Minibinder designs against 3,4-dihydroxy-2-butanone-4-phosphate synthase

The target is 3,4-dihydroxy-2-butanone-4-phosphate synthase from Mycobacteriaceae.

Target sequence: MTTTSHSVDGFAPARVAHRSRGFAAAVADFAQGDPVIIGYDGECVMALSAAAATPHTTAELVRHGSGLLFVAMQSRRLRALRIPAMPAELDSRCSNSYVAVDVSAGITTGISAVDRTTTINMLSDPSSTPDTFRRPGHVVPVAADLVVGTVATAPQTVLMLASLAGGDTPAAAFTTLVSVDHPCENATAEEGPRIAEWLGRRFIDSRSVATAFYGWR

Starting binder: GSEEPSDELIDKVAPQVARLAGQPLSREEAREIAREILQRLEYDPARANNYNIDEIADVLREILRER

Predicted structure:
């Protein structure tokens, strides 16, 4: 009853499992601004197009996330916006995290879903300049440069999804989901499909994103 | 270097060329442009199959302007 139409129950996995109809529907939903849940490396994230984010969908990420709201972006764009990176020698997690930002104007504290939506949208907006943002803030950019032929990280995976969804300046907001069974813990990847069903959102795995990104259209 | 790019690497880059071109390309055209992009980037000593999509897009735009 709760399966997506036409897609996840598709053909035998023998030869074309990589790009099911359910996957195409998830990309379309993402492009329209709907959050998508992605299973990655034992955990799952909820991802949202930065360009299409709204206060309602940002609030959904905040409500179900583990507390931090990230935006995966290209490093050249972060340099152009003069948003500082974590010094490499201090980034023991190899996170590629940057100084958190808020948009400079038109917000209050920068924390609300409305305010963070404005920041998220402006990070993806090609008209933004370094002065568009103030530092620090409440949205954490993460550099997620896409490379040919490597195993993608979670930020790279959500940025691949943003690229597949279209747009010249891909960017995706994402957050690690909280476990339904253990609310003090991160959700496992195995919980991902159940969380997606519960929230009325689509679930995809990171391998499907990578397969589609590196494949022909 | 200046070695001929491998067919494996060309096949990984060509779909990105087709996606990024903003105009229709046949698979043969996309592969040919991918080869040219990789040849232009071969001067980079970091050419270990980890070509950044942004660099590919930059060179692609140059090639398309030249045509």

All structures and changes in binding described here are predictions, not measurements.

Design 1. P15→V + A30→I + I56→Q ranks far lower than the starting binder, and no reliable complex is predicted. In the binder, P15 of helix 1 lies against target Y214, G215 and W216, A30 of helix 2 also meets W216, and I56 of helix 3 grazes target V148. Crowding near the tryptophan or polarity beside the valine could be responsible.

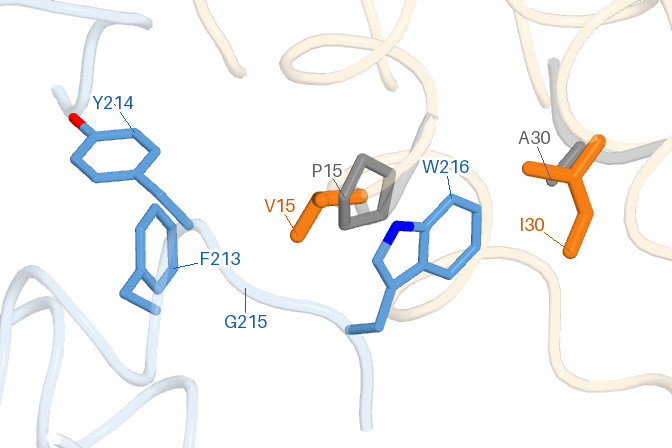
P15→V + A30→I overlaid on the earlier pose near target F213 to W216, with old side chains gray, new ones orange and target residues blue. Dashes in these pictures mark polar contacts in a single prediction; the text goes by what most predictions agree on, which may be fewer bonds.

Design 2. P15→H is expected to enhance affinity and becomes the running best. The histidine keeps the contact with target Y214 and G215 and hydrogen-bonds to the backbone of F213 and G215, as proline's side chain cannot. These bonds may outweigh the contact that binder positions 14, 15 and 18 lose with target W216.

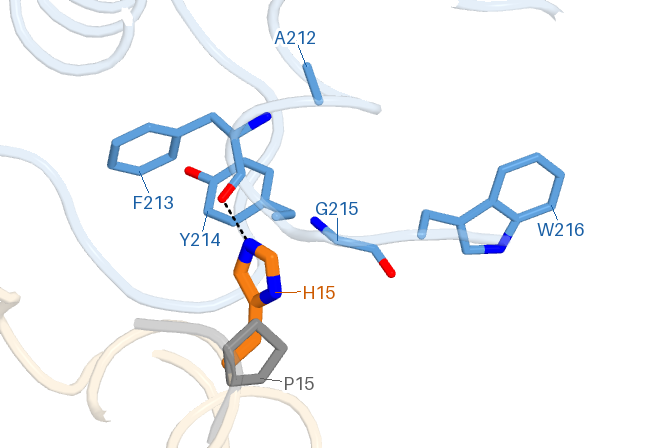
P15→H beside target A212 to W216.

Design 3. With L9→N + N49→D + D54→L, predicted binding is much weaker than for the running best, and the binder's placement is uncertain. Binder L9 and N49 only skim the target, whereas D54 in helix 3 hydrogen-bonds to target Q74 and forms a salt bridge with R76. Leucine can do neither, which makes it a likely but unproven cause.

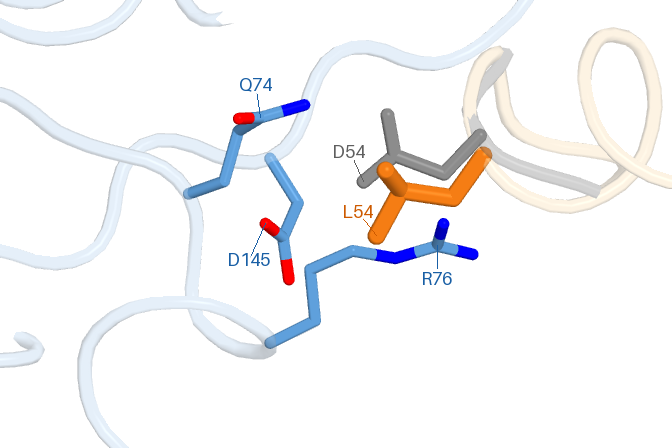
D54→L overlaid on the earlier pose near target Q74, R76 and D145.

Design 4. N52→W + I53→Y + D54→Q is far inferior by the score and yields no dependable complex. Binder I53 bonds backbone to backbone with target L146 and nestles against L146, V147 and F213. Tyrosine there, or tryptophan at the neighboring loop position, may be too bulky, while glutamine removes the charge that pairs with target R76.

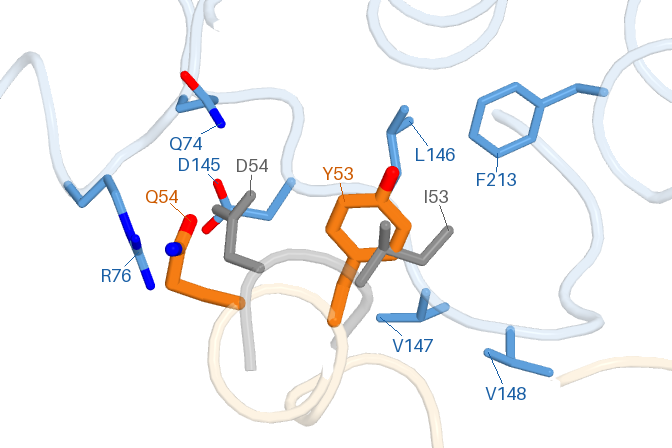
I53→Y + D54→Q overlaid on the earlier pose near target Q74, R76, L146 and F213.

Design 5. D11→E + H15→I + N49→D ranks higher, and all three substitutions are carried forward. Binder D11 has no lasting target contact, but the longer E11 reaches target W216 and hydrogen-bonds to it. I15 trades the histidine's hydrogen bonds for nonpolar contact along target Y214 to W216, and D49 settles against target G149. Binder A14, A18 and R27 also gain contact with W216, though R19 loses a hydrogen bond to target S163. Better enclosure of the tryptophan may explain the gain, but no single substitution can be credited.

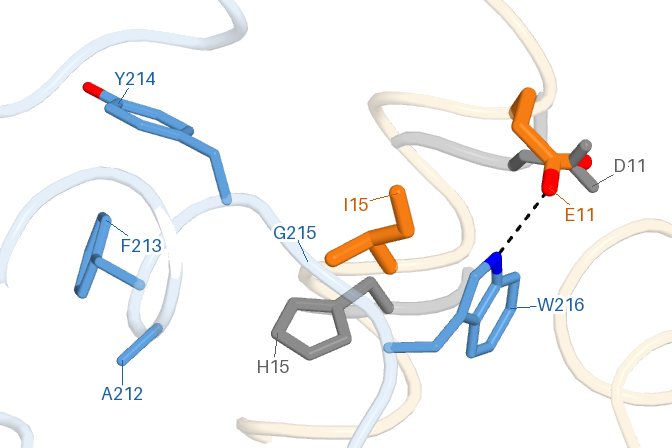
H15→I + D11→E beside target A212 to W216.

Design 6. R19→K is expected to reduce affinity sharply, with no trustworthy bound arrangement. Binder R19, in helix 1, rests on target F213 and hydrogen-bonds to the backbone of A212 and F213. Lysine keeps the charge, so arginine's reach and broad, flat tip may be what matters.

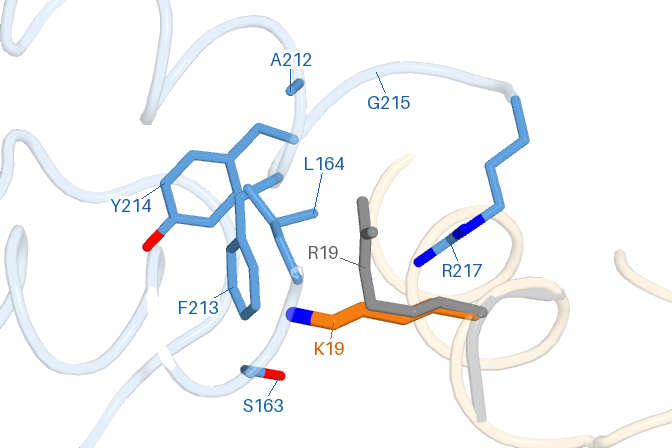
R19→K overlaid on the earlier pose near target A212, F213 and R217.

Design 7. I15→S + R19→Q + R27→K ranks far worse, and the prediction cannot place the binder with confidence. Serine offers target Y214 to W216 little nonpolar surface, glutamine shortens the side chain next to target F213, and lysine replaces a helix 2 arginine that leans on W216. Any of these could contribute.

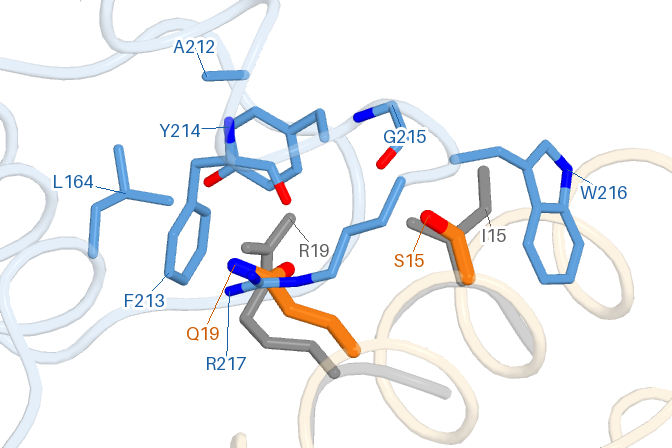
R19→Q + I15→S overlaid on the earlier pose near target A212 to R217.

Design 8. A18→V makes predicted binding much weaker. The valine, in helix 1, still touches target W216, but binder A30 loses that contact and the salt bridge between binder D54 and target R76 disappears. The branched side chain probably overfills a tight space and shifts the binder.

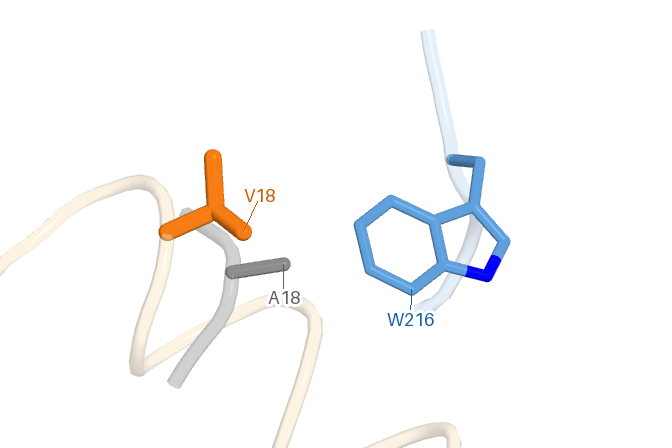
A18→V beside target W216.

Design 9. R27→L + A30→R + D58→N ranks far below the running best, leaving the complex poorly defined. Binder R27 and A30 both border target W216, where a long arginine may not fit in place of alanine. Asparagine also removes the charge with which binder D58, in helix 3, pairs with target R76.

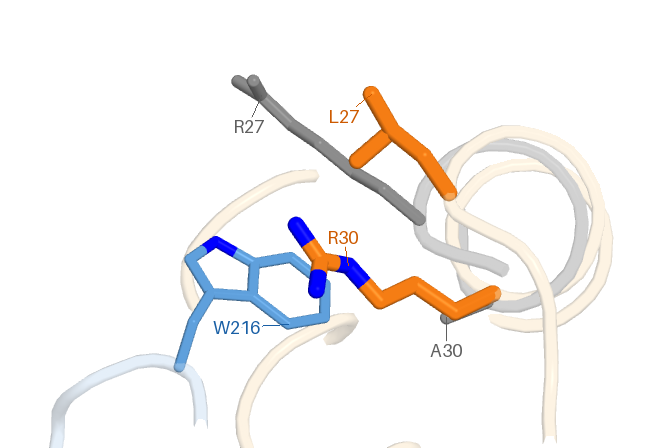
A30→R + R27→L overlaid on the earlier pose near target W216.

Design 10. For R19→Y + D49→N + D58→S, the expected drop in affinity is large, and no convincing complex emerges. Tyrosine is unlikely to reproduce arginine's fit at target A212 and F213, and serine cannot form a salt bridge with target R76. The substitution at 49 restores the original residue beside target G149, and its own effect is unknown.

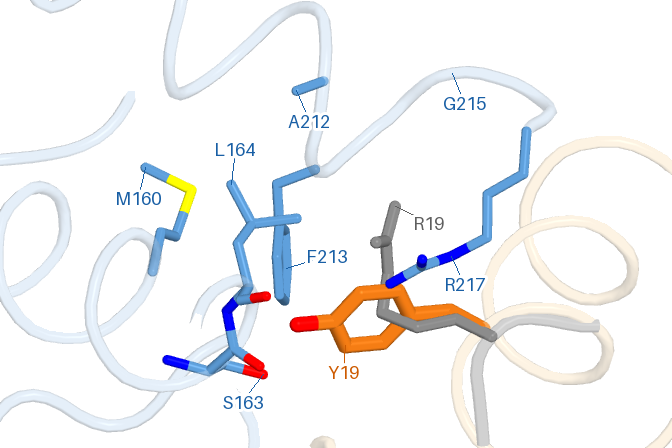
R19→Y overlaid on the earlier pose near target L164, A212 and F213.

Design 11. D58→N alone is inferior by the score. Asparagine is about the size of aspartate but neutral, and the salt bridge to target R76 gives way to no persistent contact. Binder D54 also loses its close packing with R76. This suggests that the negative charge at 58 helps hold helix 3 against the target.

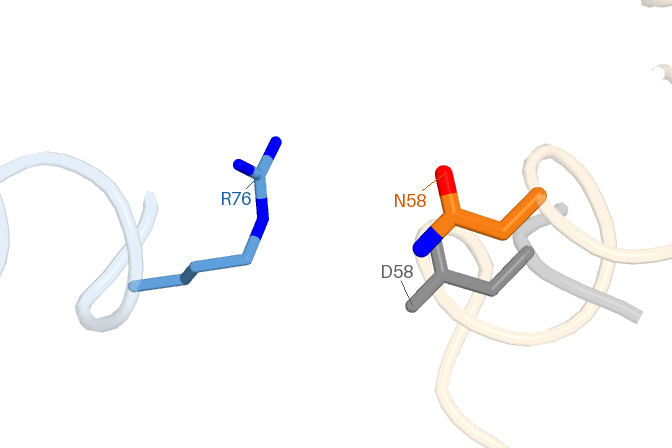
D58→N beside target R76.

Design 12. E11→D + R19→G + D49→E ranks much lower, without a credible binding position. Aspartate at 11 is probably too short to reach target W216, and glutamate lengthens the side chain beside target G149. Glycine removes the side chain that meets target F213 and may also loosen helix 1.

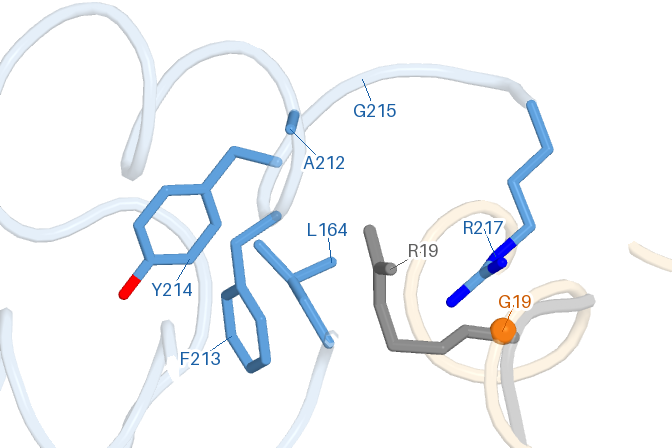
R19→G overlaid on the earlier pose near target A212, F213 and R217.

Design 13. Predicted binding is far weaker with A30→Y + N50→A + I53→H, and the docking is unresolved. Binder N50 only brushes target V147, so the other substitutions are likelier causes. Tyrosine may crowd target W216, and histidine brings a polar ring into the hydrophobic patch of target L146, V147 and F213.

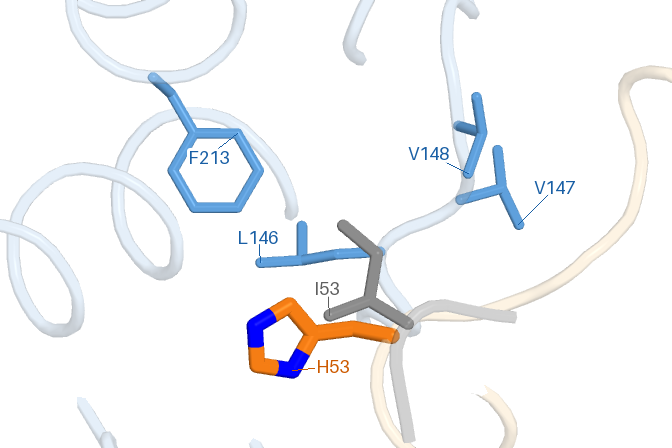
I53→H overlaid on the earlier pose near target L146, V147, V148 and F213.

Design 14. I15→Y + N52→T + D54→E ranks far worse and gives no reliable structure for the complex. Tyrosine may be too large for isoleucine's place along target Y214 to W216. Glutamate keeps the charge at 54, but its length could disturb the bonds to target Q74 and R76. Binder N52 has only marginal contact to lose.

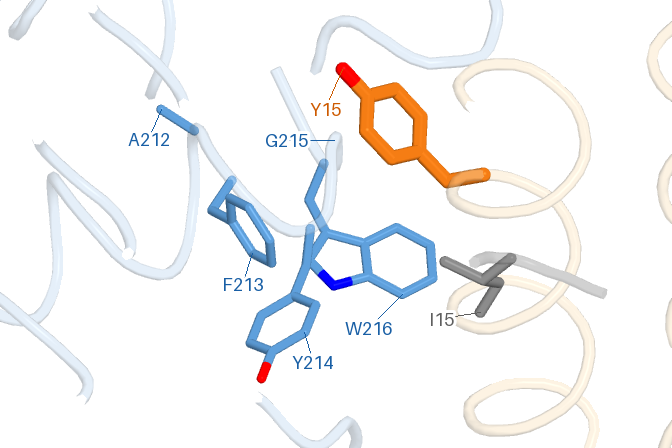
I15→Y beside target A212 to W216.

Design 15. R19→K + N50→G is expected to reduce affinity. The lysine hydrogen-bonds to the backbone of target F213 but loses arginine's packing there and its bond to A212. G50 lies loosely near target V148 to T150. Binder A14 and A30 lose contact with target W216, and binder D54 loses its salt bridge to target R76, suggesting a shift across the interface.

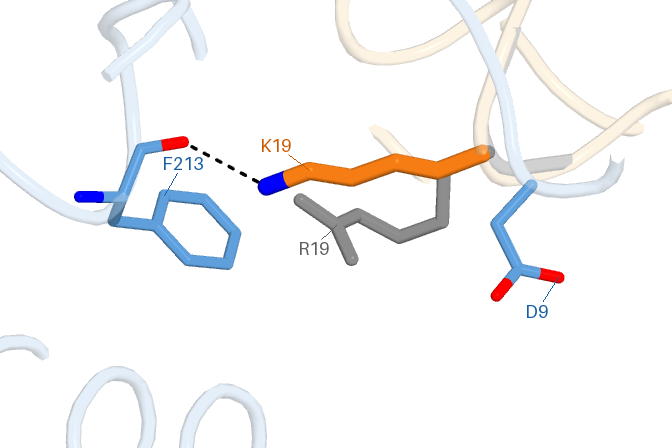
R19→K near target D9 and F213, with the old binder overlaid on the new pose.

Design 16. A48→G + N50→G is superior by the score and becomes the running best. Both sit in the binder loop before helix 3. Position 48 has no sustained target contact before or after, and position 50 still only grazes target V147, so the contacts do not explain the gain. Glycine may let the loop adopt a less strained shape.

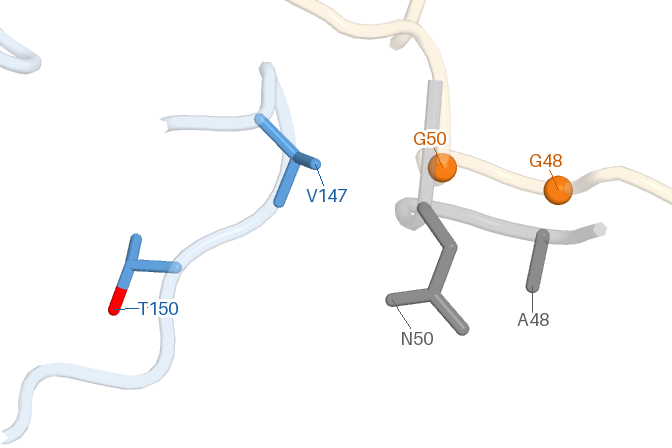
N50→G + A48→G near target V147 and T150.

Design 17. R19→K + I56→V + V59→T ranks about level with the running best and is not kept. In the running best, binder R19 simply rests against target F213, whereas the lysine hydrogen-bonds to the backbone of A212, F213 and G215. In helix 3, V56 remains at the edge of target V148, T59 makes no lasting target contact, and I53 gains contact with V148. Small gains and losses may cancel.

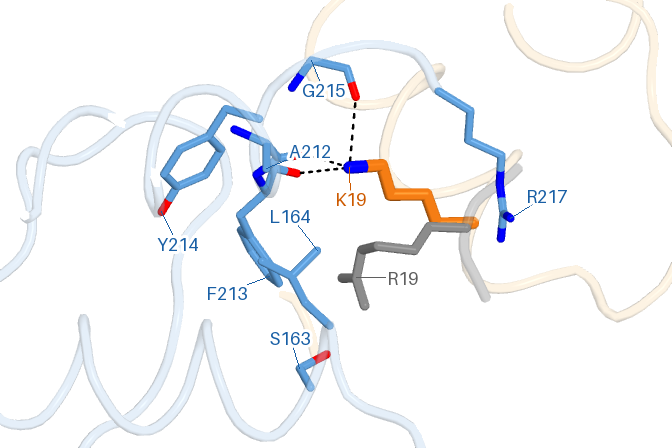
R19→K beside target A212, F213 and G215.

Design 18. R19→K by itself ranks lower than the running best. Lysine again hydrogen-bonds to the backbone of target A212, F213 and G215, but it gives up arginine's packing against F213 and sits near the like charge of target R217. The added bonds apparently do not compensate, and the comparison suggests that the helix 3 substitutions in design 17 offset lysine's cost.

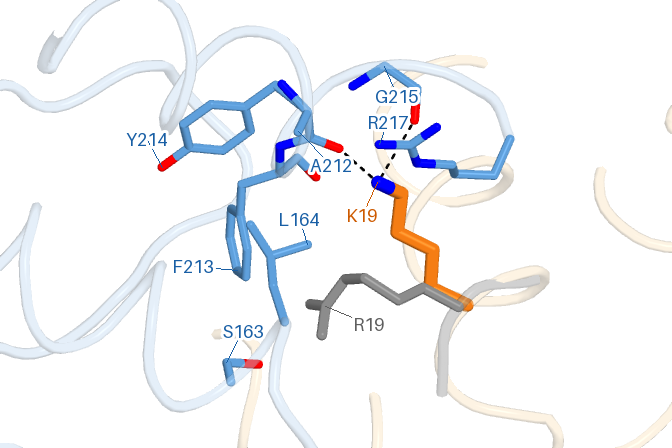
R19→K beside target A212, F213, G215 and R217.

The best overall is design 16, which carries D11→E + P15→I + A48→G + N49→D + N50→G relative to the starting binder. It ranks far higher than the start, and its interface is predicted with confidence.

Final binder: GSEEPSDELIEKVAIQVARLAGQPLSREEAREIAREILQRLEYDPARGDGYNIDEIADVLREILRER

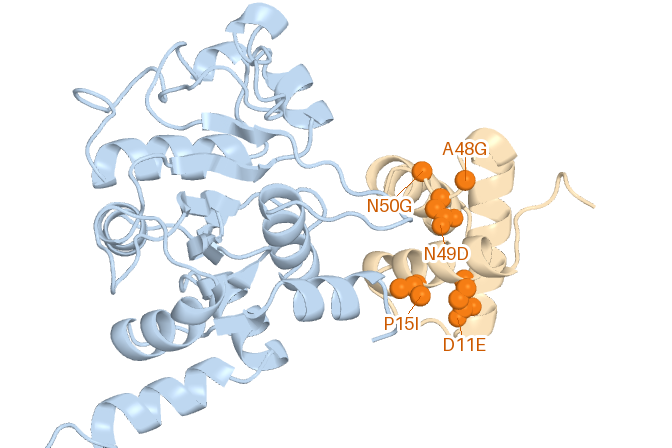
The final complex, with the target pale blue, the binder pale orange and side chains that differ from the start as orange spheres.

The predictions favor a binder that closely surrounds target W216. Binder E11 hydrogen-bonds to it, I15 covers it along with Y214 and G215, R27 lies alongside, and alanines at 14, 18 and 30 leave it room. The evidence for staying small is clearest at 18. Histidine also improves on proline at 15, while glutamate at 11 and isoleucine at 15 are supported only as part of a combination. At target F213, binder Q16 bonds to the backbone, and arginine is preferred to lysine at 19.

Along target L146 to G149, the favored binder makes backbone hydrogen bonds through D49, Y51 and I53, sets the aliphatic I53 against L146, V147 and F213, and has glycines at 48 and 50. At target R76, the predictions favor short acidic side chains at binder positions 54 and 58, with D54 also bonding to target Q74.

The substitutions to avoid are added bulk at 18, lysine at 19 and loss of the charge at 58. Larger residues at 30, aromatic rings at 53 and replacements of D54 also fare poorly, though only in combinations that leave their individual effects uncertain.